Student: The target is the molybdenum cofactor sulfurase middle domain-containing protein from Alcaligenaceae.

Target sequence: MSTTAYQPIAECGATTQSEAAAYQKRWLVANDAGQWLNRDLCPRLAEVSVELRMGYLVLKAPGMLRLDIPLDVIEDDDSVRYQMLVGEQTVDVVDEGELAAAWISNHAGVPCRILKVHPDMAEVRWPS

Starting minibinder: SFYRRIYRFFRRFRHIEFLREILNGRASAKQVRIYFDALSKSASEEDRELLKRFLDYVLKRIQ

The two are predicted to dock like this:
């Protein structure tokens, strides 16, 4: 039996919703040093469930309030857009803001933020 | 009104479901303080005062 699963937020929970294919690894979590966090660095990311509902990512985790992140909001203000490294690849990202950062930091137990890969970005080659 | 401004703030920043979770009593006082501090970091001075008043309101309802 083969069911395609997607991780809209890299290293967080997977979903089998077919509409998530368009958002496969569109978001990531990075610490205050700008380092991408995978499950080796932050095992608690695997506990974050991620689903798509009505134009939002819906995030849940044990003991956390539900958090909704809009799927397709474009931040036209370039002041929240910057570059970071994922492996050796330079990736353009947009910050999802302070509420999402507080949410994921509280869950992960370390200061970190949720970042969106800019939609103009070519396919990111994620380290394995 | 105060409540209309609060609703508009959360709608404008697309946090309306988060507001509903708080008003439905699903947040602890610790969570409320953490999240309102985060919201205040990116808020205008006017919106910070609005958030401070709302925080006080929510904390009284929890306790």
């Amino acid at each position: 039996m083969s069911t395609t699963a997607y991780q809209p937020i890299a290293e967080c929970g997977a979903t089998t919703q077919s509409e998530a294919a368009a958002y496969q690894k569109r978001w990531l979590v990075a610490n205050d040093a700008g380092q991408w966090l995978n499950r080796d660095l932050c095992p608690r990311l695997a506990e974050v469930s991620v689903e798509l509902r009505m134009g939002y990512l819906v995030l849940k985790a044990p003991g956390m309030l539900r958090l909704d992140i809009p799927l397709d909001v474009i931040e036209d203000d370039d002041s929240v857009r910057y570059q970071m490294l994922v492996g050796e690849q330079t990736v353009d990202v947009v910050d999802e803001g302070e509420l999402a950062a507080a949410w994921i930091s509280n869950h992960a137990g370390v200061p970190c933020r949720i970042l969106k890969v800019h939609p103009d970005m070519a396919e990111v080659r994620w380290p394995s | 009104s105060f409540y209309r401004r609060i609703y508009r703030f959360f709608r404008r920043f697309r946090h309306i479901e988060f507001l509903r979770e708080i008003l439905n009593g699903r947040a602890s006082a610790k969570q409320v303080r953490i999240y309102f501090d985060a919201l205040s970091k990116s808020a205008s001075e006017e919106d910070r005062e609005l958030l401070k008043r709302f925080l006080d309101y929510v904390l009284k309802r929890i306790q």

All structures and outcomes here are computational predictions, and none is confirmed by experiment.

The first mutant is Arg26Val/Ile34Phe. The binder's loop residue Arg26 grazes target Leu65, and Ile34, in helix 3, grazes target Ala102 and Asn106. Keep or toss, binding-wise?

Tutor: Toss; predicted binding worsens. The mutant has no reliable placement on the target. A bulky ring at 34 may crowd the target's helix, but either substitution could be responsible.

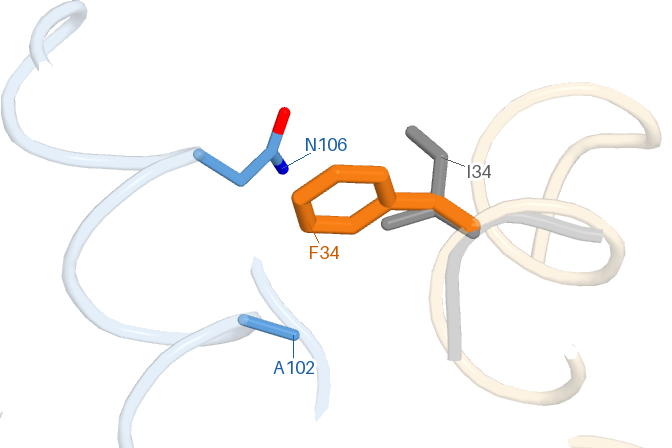
Ile34Phe near target Ala102 and Asn106, with the old side chain gray, the new one orange and target residues blue. In every panel, a dashed line is a polar contact in that particular model; a bond that most other predictions lack is treated as absent in the text.

Student: The binder's loop residue Arg14 rests against target Pro70 and Val73. Is Arg14Gly going to bind worse?

Tutor: No, it is predicted to bind better and becomes the current lead. Gly14 only brushes target Tyr56 and Asp68, but binder Glu21 gains a hydrogen bond to the backbone of target Arg66. Losing the long side chain may let the neighboring helix settle.

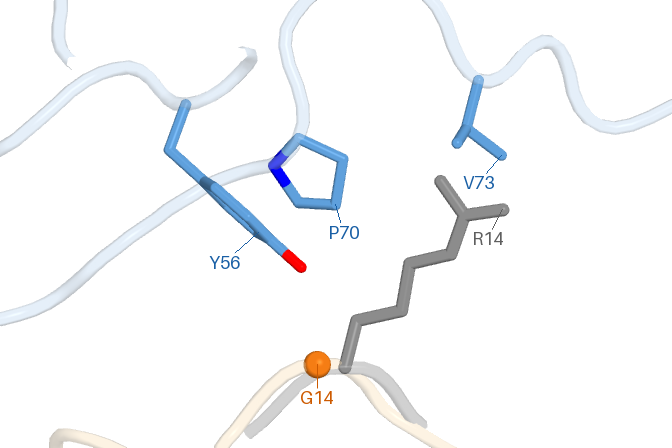
Arg14Gly beside target Tyr56, Pro70 and Val73.

Student: In binder helix 2, Glu17 lies against target Arg66, and Phe18 against target Leu65, Leu67 and Leu99. Is Glu17Phe/Phe18Met an improvement over the current lead?

Tutor: No, it's a large predicted step backward, with no dependable bound arrangement. Removing a charge near the arginine while reshaping the contact with the leucines may be too much for this design.

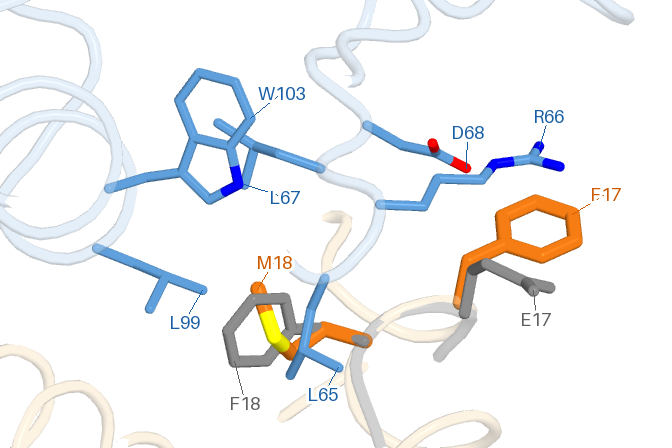
Glu17Phe/Phe18Met with target Leu65, Arg66, Leu67 and Leu99.

Student: Binder Glu21 contacts target Leu65 and Arg66 and makes that backbone hydrogen bond, while Lys41, in helix 3, meets target Glu98. Glu21Ser/Lys41Asn: keep or toss?

Tutor: Toss; modelled binding worsens sharply, and the binder's position becomes uncertain. Serine is probably too short to reach the backbone, and asparagine gives up a positive charge near the glutamate. Their effects can't be separated here.

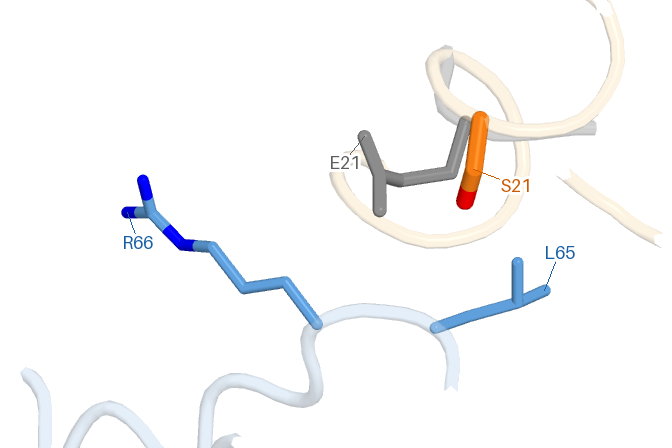
Glu21Ser, overlaid on the earlier design's pose, near target Leu65 and Arg66.

Student: Binder Glu17 touches target Arg66, and Ala38, in helix 3, sits against target Glu98. Will Glu17Ala/Ala38Gln bind worse?

Tutor: Yes, far worse in the prediction, which yields no trustworthy complex. Glutamine may not fit where alanine approaches the target's helix, though trimming residue 17 could also contribute.

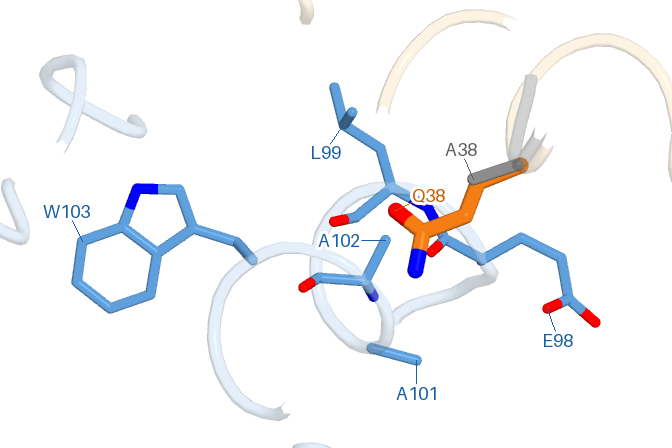
Ala38Gln, overlaid on the earlier design's pose, near target Glu98, Leu99 and Ala102.

Student: His15, in the binder's loop, leans on target Leu99. Is His15Asn an improvement?

Tutor: No, it's a predicted step backward. Asn15 still meets that leucine, so the contacts offer no clear explanation. Perhaps the smaller amide covers it less well in this loop.

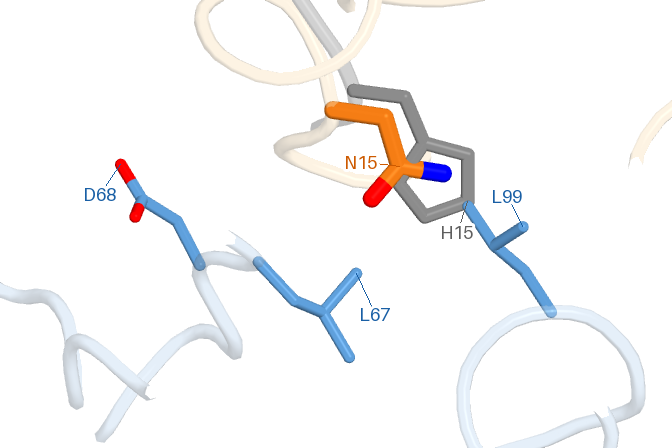
His15Asn with target Leu67, Asp68 and Leu99.

Student: Binder Glu21 hydrogen-bonds to target Arg66, and both it and binder Arg26 touch target Leu65, the latter lightly. Glu21Leu/Arg26Val: keep or toss?

Tutor: Toss; expected binding falls steeply, and no convincing docking emerges. Leucine's side chain cannot make the hydrogen bond, a plausible cause, although Arg26Val also appears in an earlier losing pair.

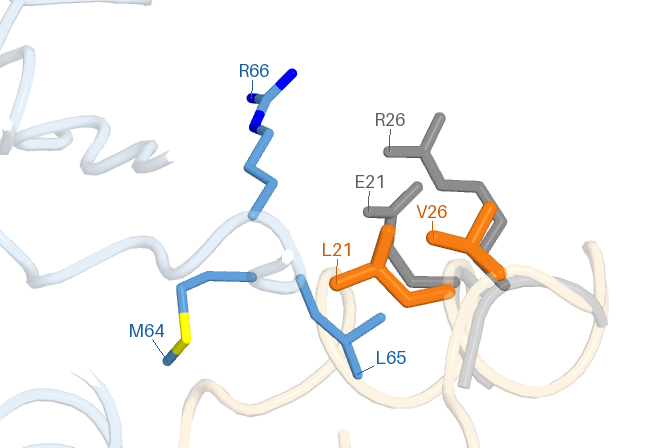
Glu21Leu/Arg26Val, overlaid on the earlier design's pose, near target Met64, Leu65 and Arg66.

Student: Ile16, at the start of binder helix 2, has no consistent target contact. Is Ile16Pro going to bind worse?

Tutor: Yes, predicted binding is far worse, with no reliable placement. Proline restricts the backbone and lacks an amide hydrogen, so it may distort the junction that positions the loop and helix.

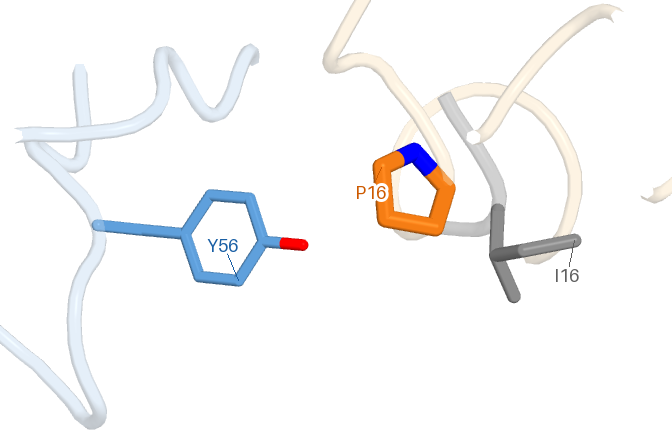
Ile16Pro with target Tyr56.

Student: Phe13, in binder helix 1, makes no lasting target contact, and binder His15 still rests on target Leu99. Is Phe13Ile/His15Asn an improvement?

Tutor: Yes, a predicted improvement, and both substitutions carry forward. Ile13 grazes target Leu99. Asn15 contacts target Asp68 and Leu99 and hydrogen-bonds to the Asp68 backbone, while binder Phe18 loses target Leu67. Since His15Asn alone loses on the same background, Ile13 makes the difference, perhaps by letting the loop align the asparagine with the target's strand.

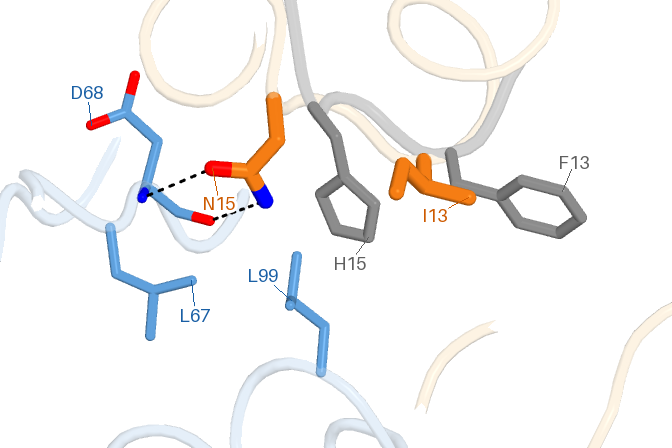
Phe13Ile/His15Asn with target Leu67, Asp68 and Leu99.

Student: Binder Phe18 now covers target Leu65 and Leu99, and Ala27, in a binder loop, also meets Leu65. Phe18Tyr/Ala27Arg: keep or toss?

Tutor: Toss; computed binding worsens greatly, leaving the complex poorly defined. A hydroxyl and a large charged side chain could each be costly to bury against these leucines.

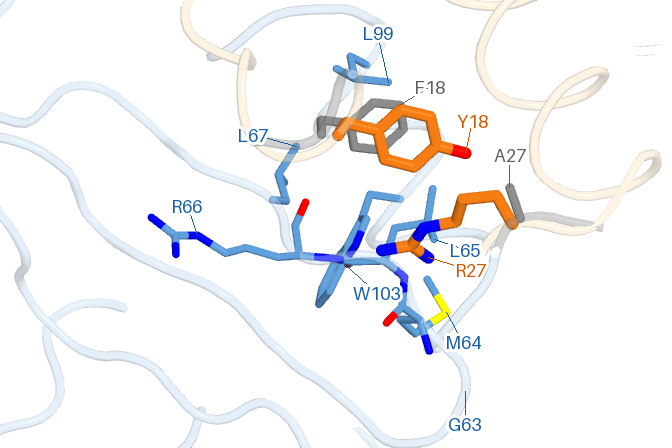
Phe18Tyr/Ala27Arg, overlaid on the earlier design's pose, near target Leu65, Leu67 and Leu99.

Student: Binder Glu17 lies against target Arg66, and Ser42, in helix 3, just reaches target Glu98. Will Glu17Phe/Ser42Glu bind worse?

Tutor: No, better by prediction, making this the current lead. Phe17 keeps the arginine contact, and binder Ile22 gains one with target Leu65. Glu42 fits against target Gly97 and Glu98 and hydrogen-bonds to the Glu98 backbone. That bond may outweigh repulsion between the two glutamates, though this pair doesn't isolate either substitution.

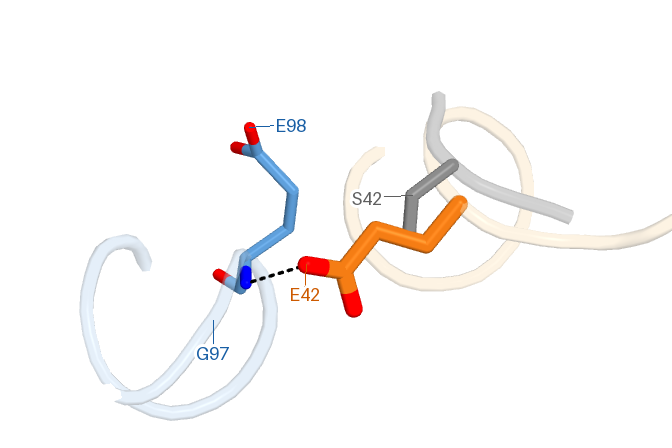
Ser42Glu beside target Gly97 and Glu98.

Student: Binder Asn15 touches target Asp68 and bonds to its backbone, while binder Arg26 skims target Leu65. Is Asn15Arg/Arg26Leu an improvement?

Tutor: No, it's a large step backward in predicted binding. Arg15 keeps the bond and lies against target Leu67 and Leu99, and Leu26 still skims Leu65. Binder Phe17 gains target Asp68, but binder Ile22 loses Leu65. The bulky arginine may shift helix 2, or Arg26 may matter more than its light contact suggests.

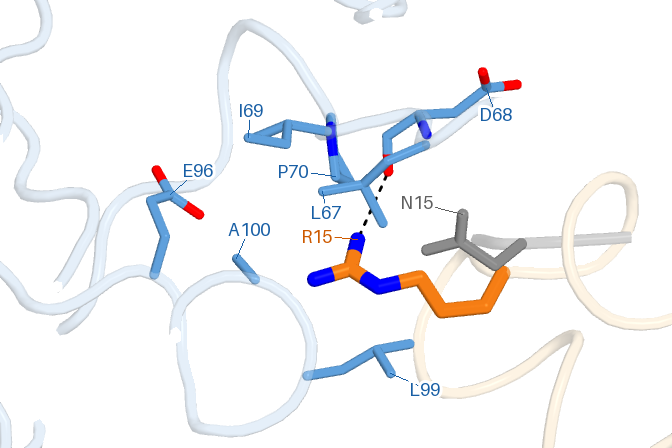
Asn15Arg with target Leu67, Asp68 and Leu99.

Student: Binder Phe18 sits on target Leu65 and Leu99. Phe18Met by itself: keep or toss?

Tutor: Keep; predicted binding improves, so Met18 joins the current lead. It reaches target Leu67 as well as both other leucines, probably because a flexible chain follows their surface better than a rigid ring. The binder now contains Glu17Phe/Phe18Met, the pair that fares so badly earlier, so the surrounding substitutions evidently matter.

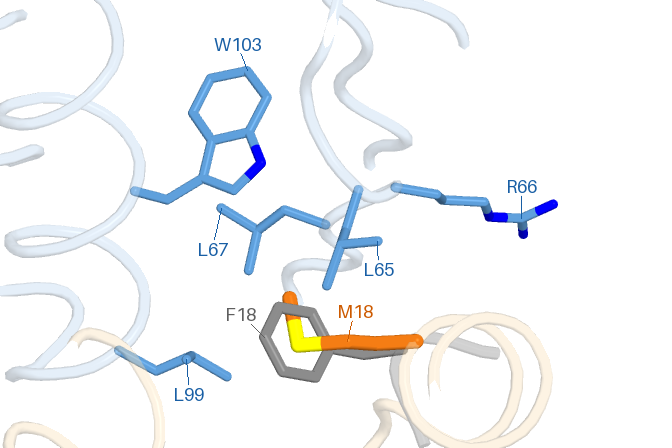
Phe18Met among target Leu65, Leu67 and Leu99.

Student: Binder Lys41 rests against target Glu98. Is Lys41Arg going to bind worse?

Tutor: No, it is expected to bind about equally, so Lys41 stays. Arg41 forms a salt bridge with that glutamate, but lysine already supplies a positive charge, which may leave little to gain.

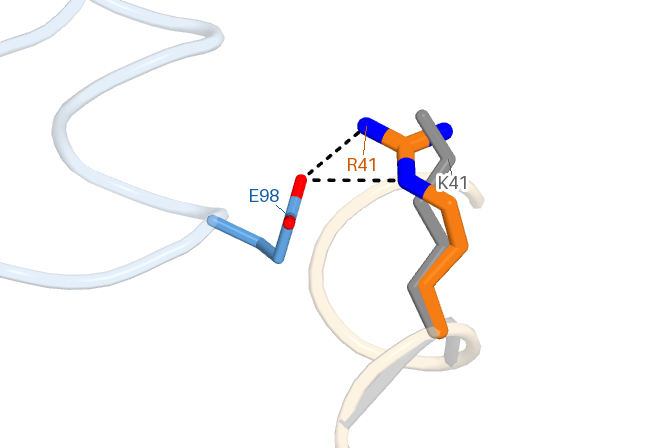
Lys41Arg beside target Glu98.

Student: Binder Phe17 lies against target Arg66. Is Phe17Gly an improvement?

Tutor: No, it's predicted to be on par, and Phe17 stays. Gly17 only brushes target Arg66 and Asp68, and binder Met18 loses target Leu67. The ring seems dispensable, suggesting that the Glu17Phe/Ser42Glu gain comes from adding Glu42 or removing Glu17.

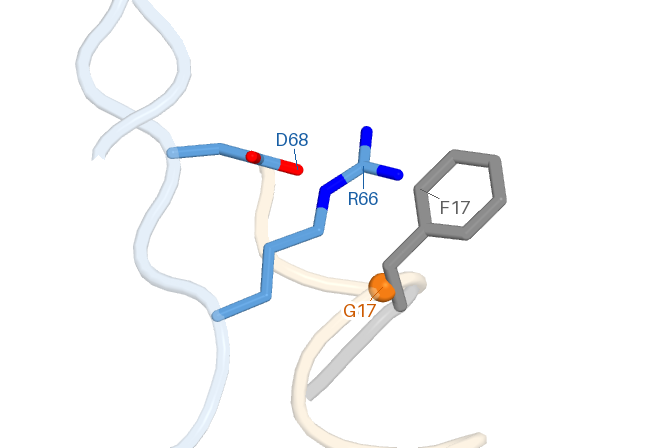
Phe17Gly with target Arg66 and Asp68.

Student: Ile22, in binder helix 2, nestles against target Leu65. Ile22Trp: keep or toss?

Tutor: Toss; modelled binding is much worse. Trp22 hardly reaches that leucine, binder Met18 loses target Leu65 and Leu67, and binder Glu21 loses its bond to target Arg66. The large ring probably pries helix 2 away.

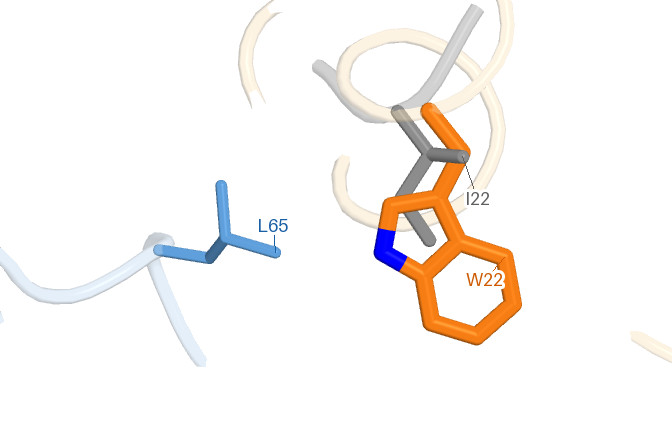
Ile22Trp beside target Leu65.

Student: Tyr35, in binder helix 3, contacts target Leu65, Leu99, Ala102 and Trp103. Will Tyr35Asp bind worse?

Tutor: Yes, far worse by prediction, with no credible bound position. Aspartate likely leaves this hydrophobic patch unfilled while bringing a charge into it.

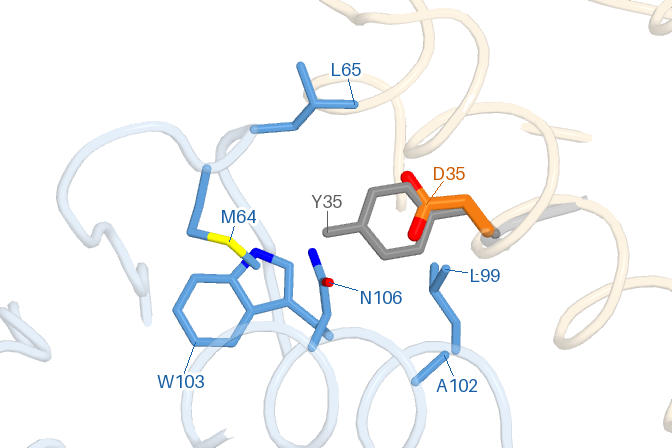
Tyr35Asp, overlaid on the earlier design's pose, near target Leu65, Leu99, Ala102 and Trp103.

Student: The binder's loop residue Gly14 lightly touches target Tyr56 and Asp68. Is Gly14Tyr an improvement?

Tutor: No, predicted binding is on par, so Gly14 stays. Tyr14 settles against target Tyr56 and Pro70, but that added contact may only offset the loss of glycine's backbone freedom.

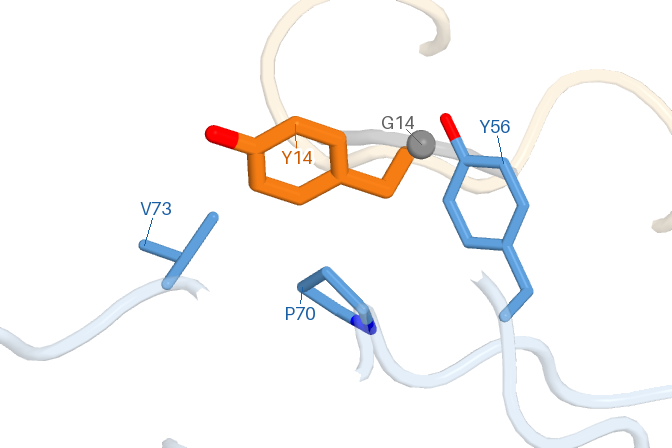
Gly14Tyr with target Tyr56, Pro70 and Val73.

Student: Which design comes out best overall?

Tutor: The one carrying Phe13Ile/Arg14Gly/His15Asn/Glu17Phe/Phe18Met/Ser42Glu. Its predicted binding is far better than the starting design's, and its interface is modelled with confidence.

Final sequence: SFYRRIYRFFRRIGNIFMLREILNGRASAKQVRIYFDALSKEASEEDRELLKRFLDYVLKRIQ

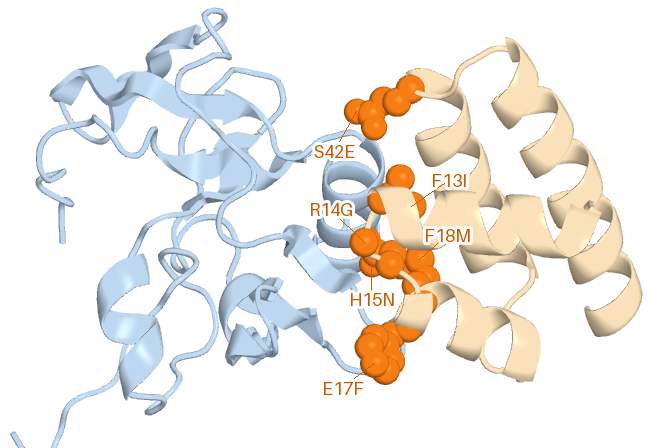
The whole final complex, with the target pale blue, the binder pale orange and side chains that differ from the start as orange spheres.

Student: So what does this target want from a binder?

Tutor: The predictions favor well-fitted hydrophobic cover for target Leu65, Leu67, Leu99, Ala102 and Trp103. On the binder, that means an aromatic Tyr35, a flexible Met18 and a moderately sized Ile22, supported by Leu39, which is never varied. Small residues at 27 and 38 also look suitable, though that evidence comes from paired substitutions.

Around this patch, they favor polar side chains that hydrogen-bond to the target's backbone: binder Asn15 to Asp68, Glu21 to Arg66, Glu42 to Glu98, and the unvaried Gln31 to Gly63. Asn15 is favored alongside Ile13, but not alone. Binder position 14 accepts glycine or tyrosine, 17 phenylalanine or glycine, and 41 lysine or arginine, so an extra contact there need not help.

The predictions argue against aspartate at binder position 35, tryptophan at 22, proline at 16 and a return to arginine at 14. Less directly, they discourage replacing Glu21 or Arg26, or putting arginine at 15 or tyrosine at 18. Above all, they favor keeping excess bulk and buried charge off the target's leucines while preserving the backbone hydrogen bonds around them.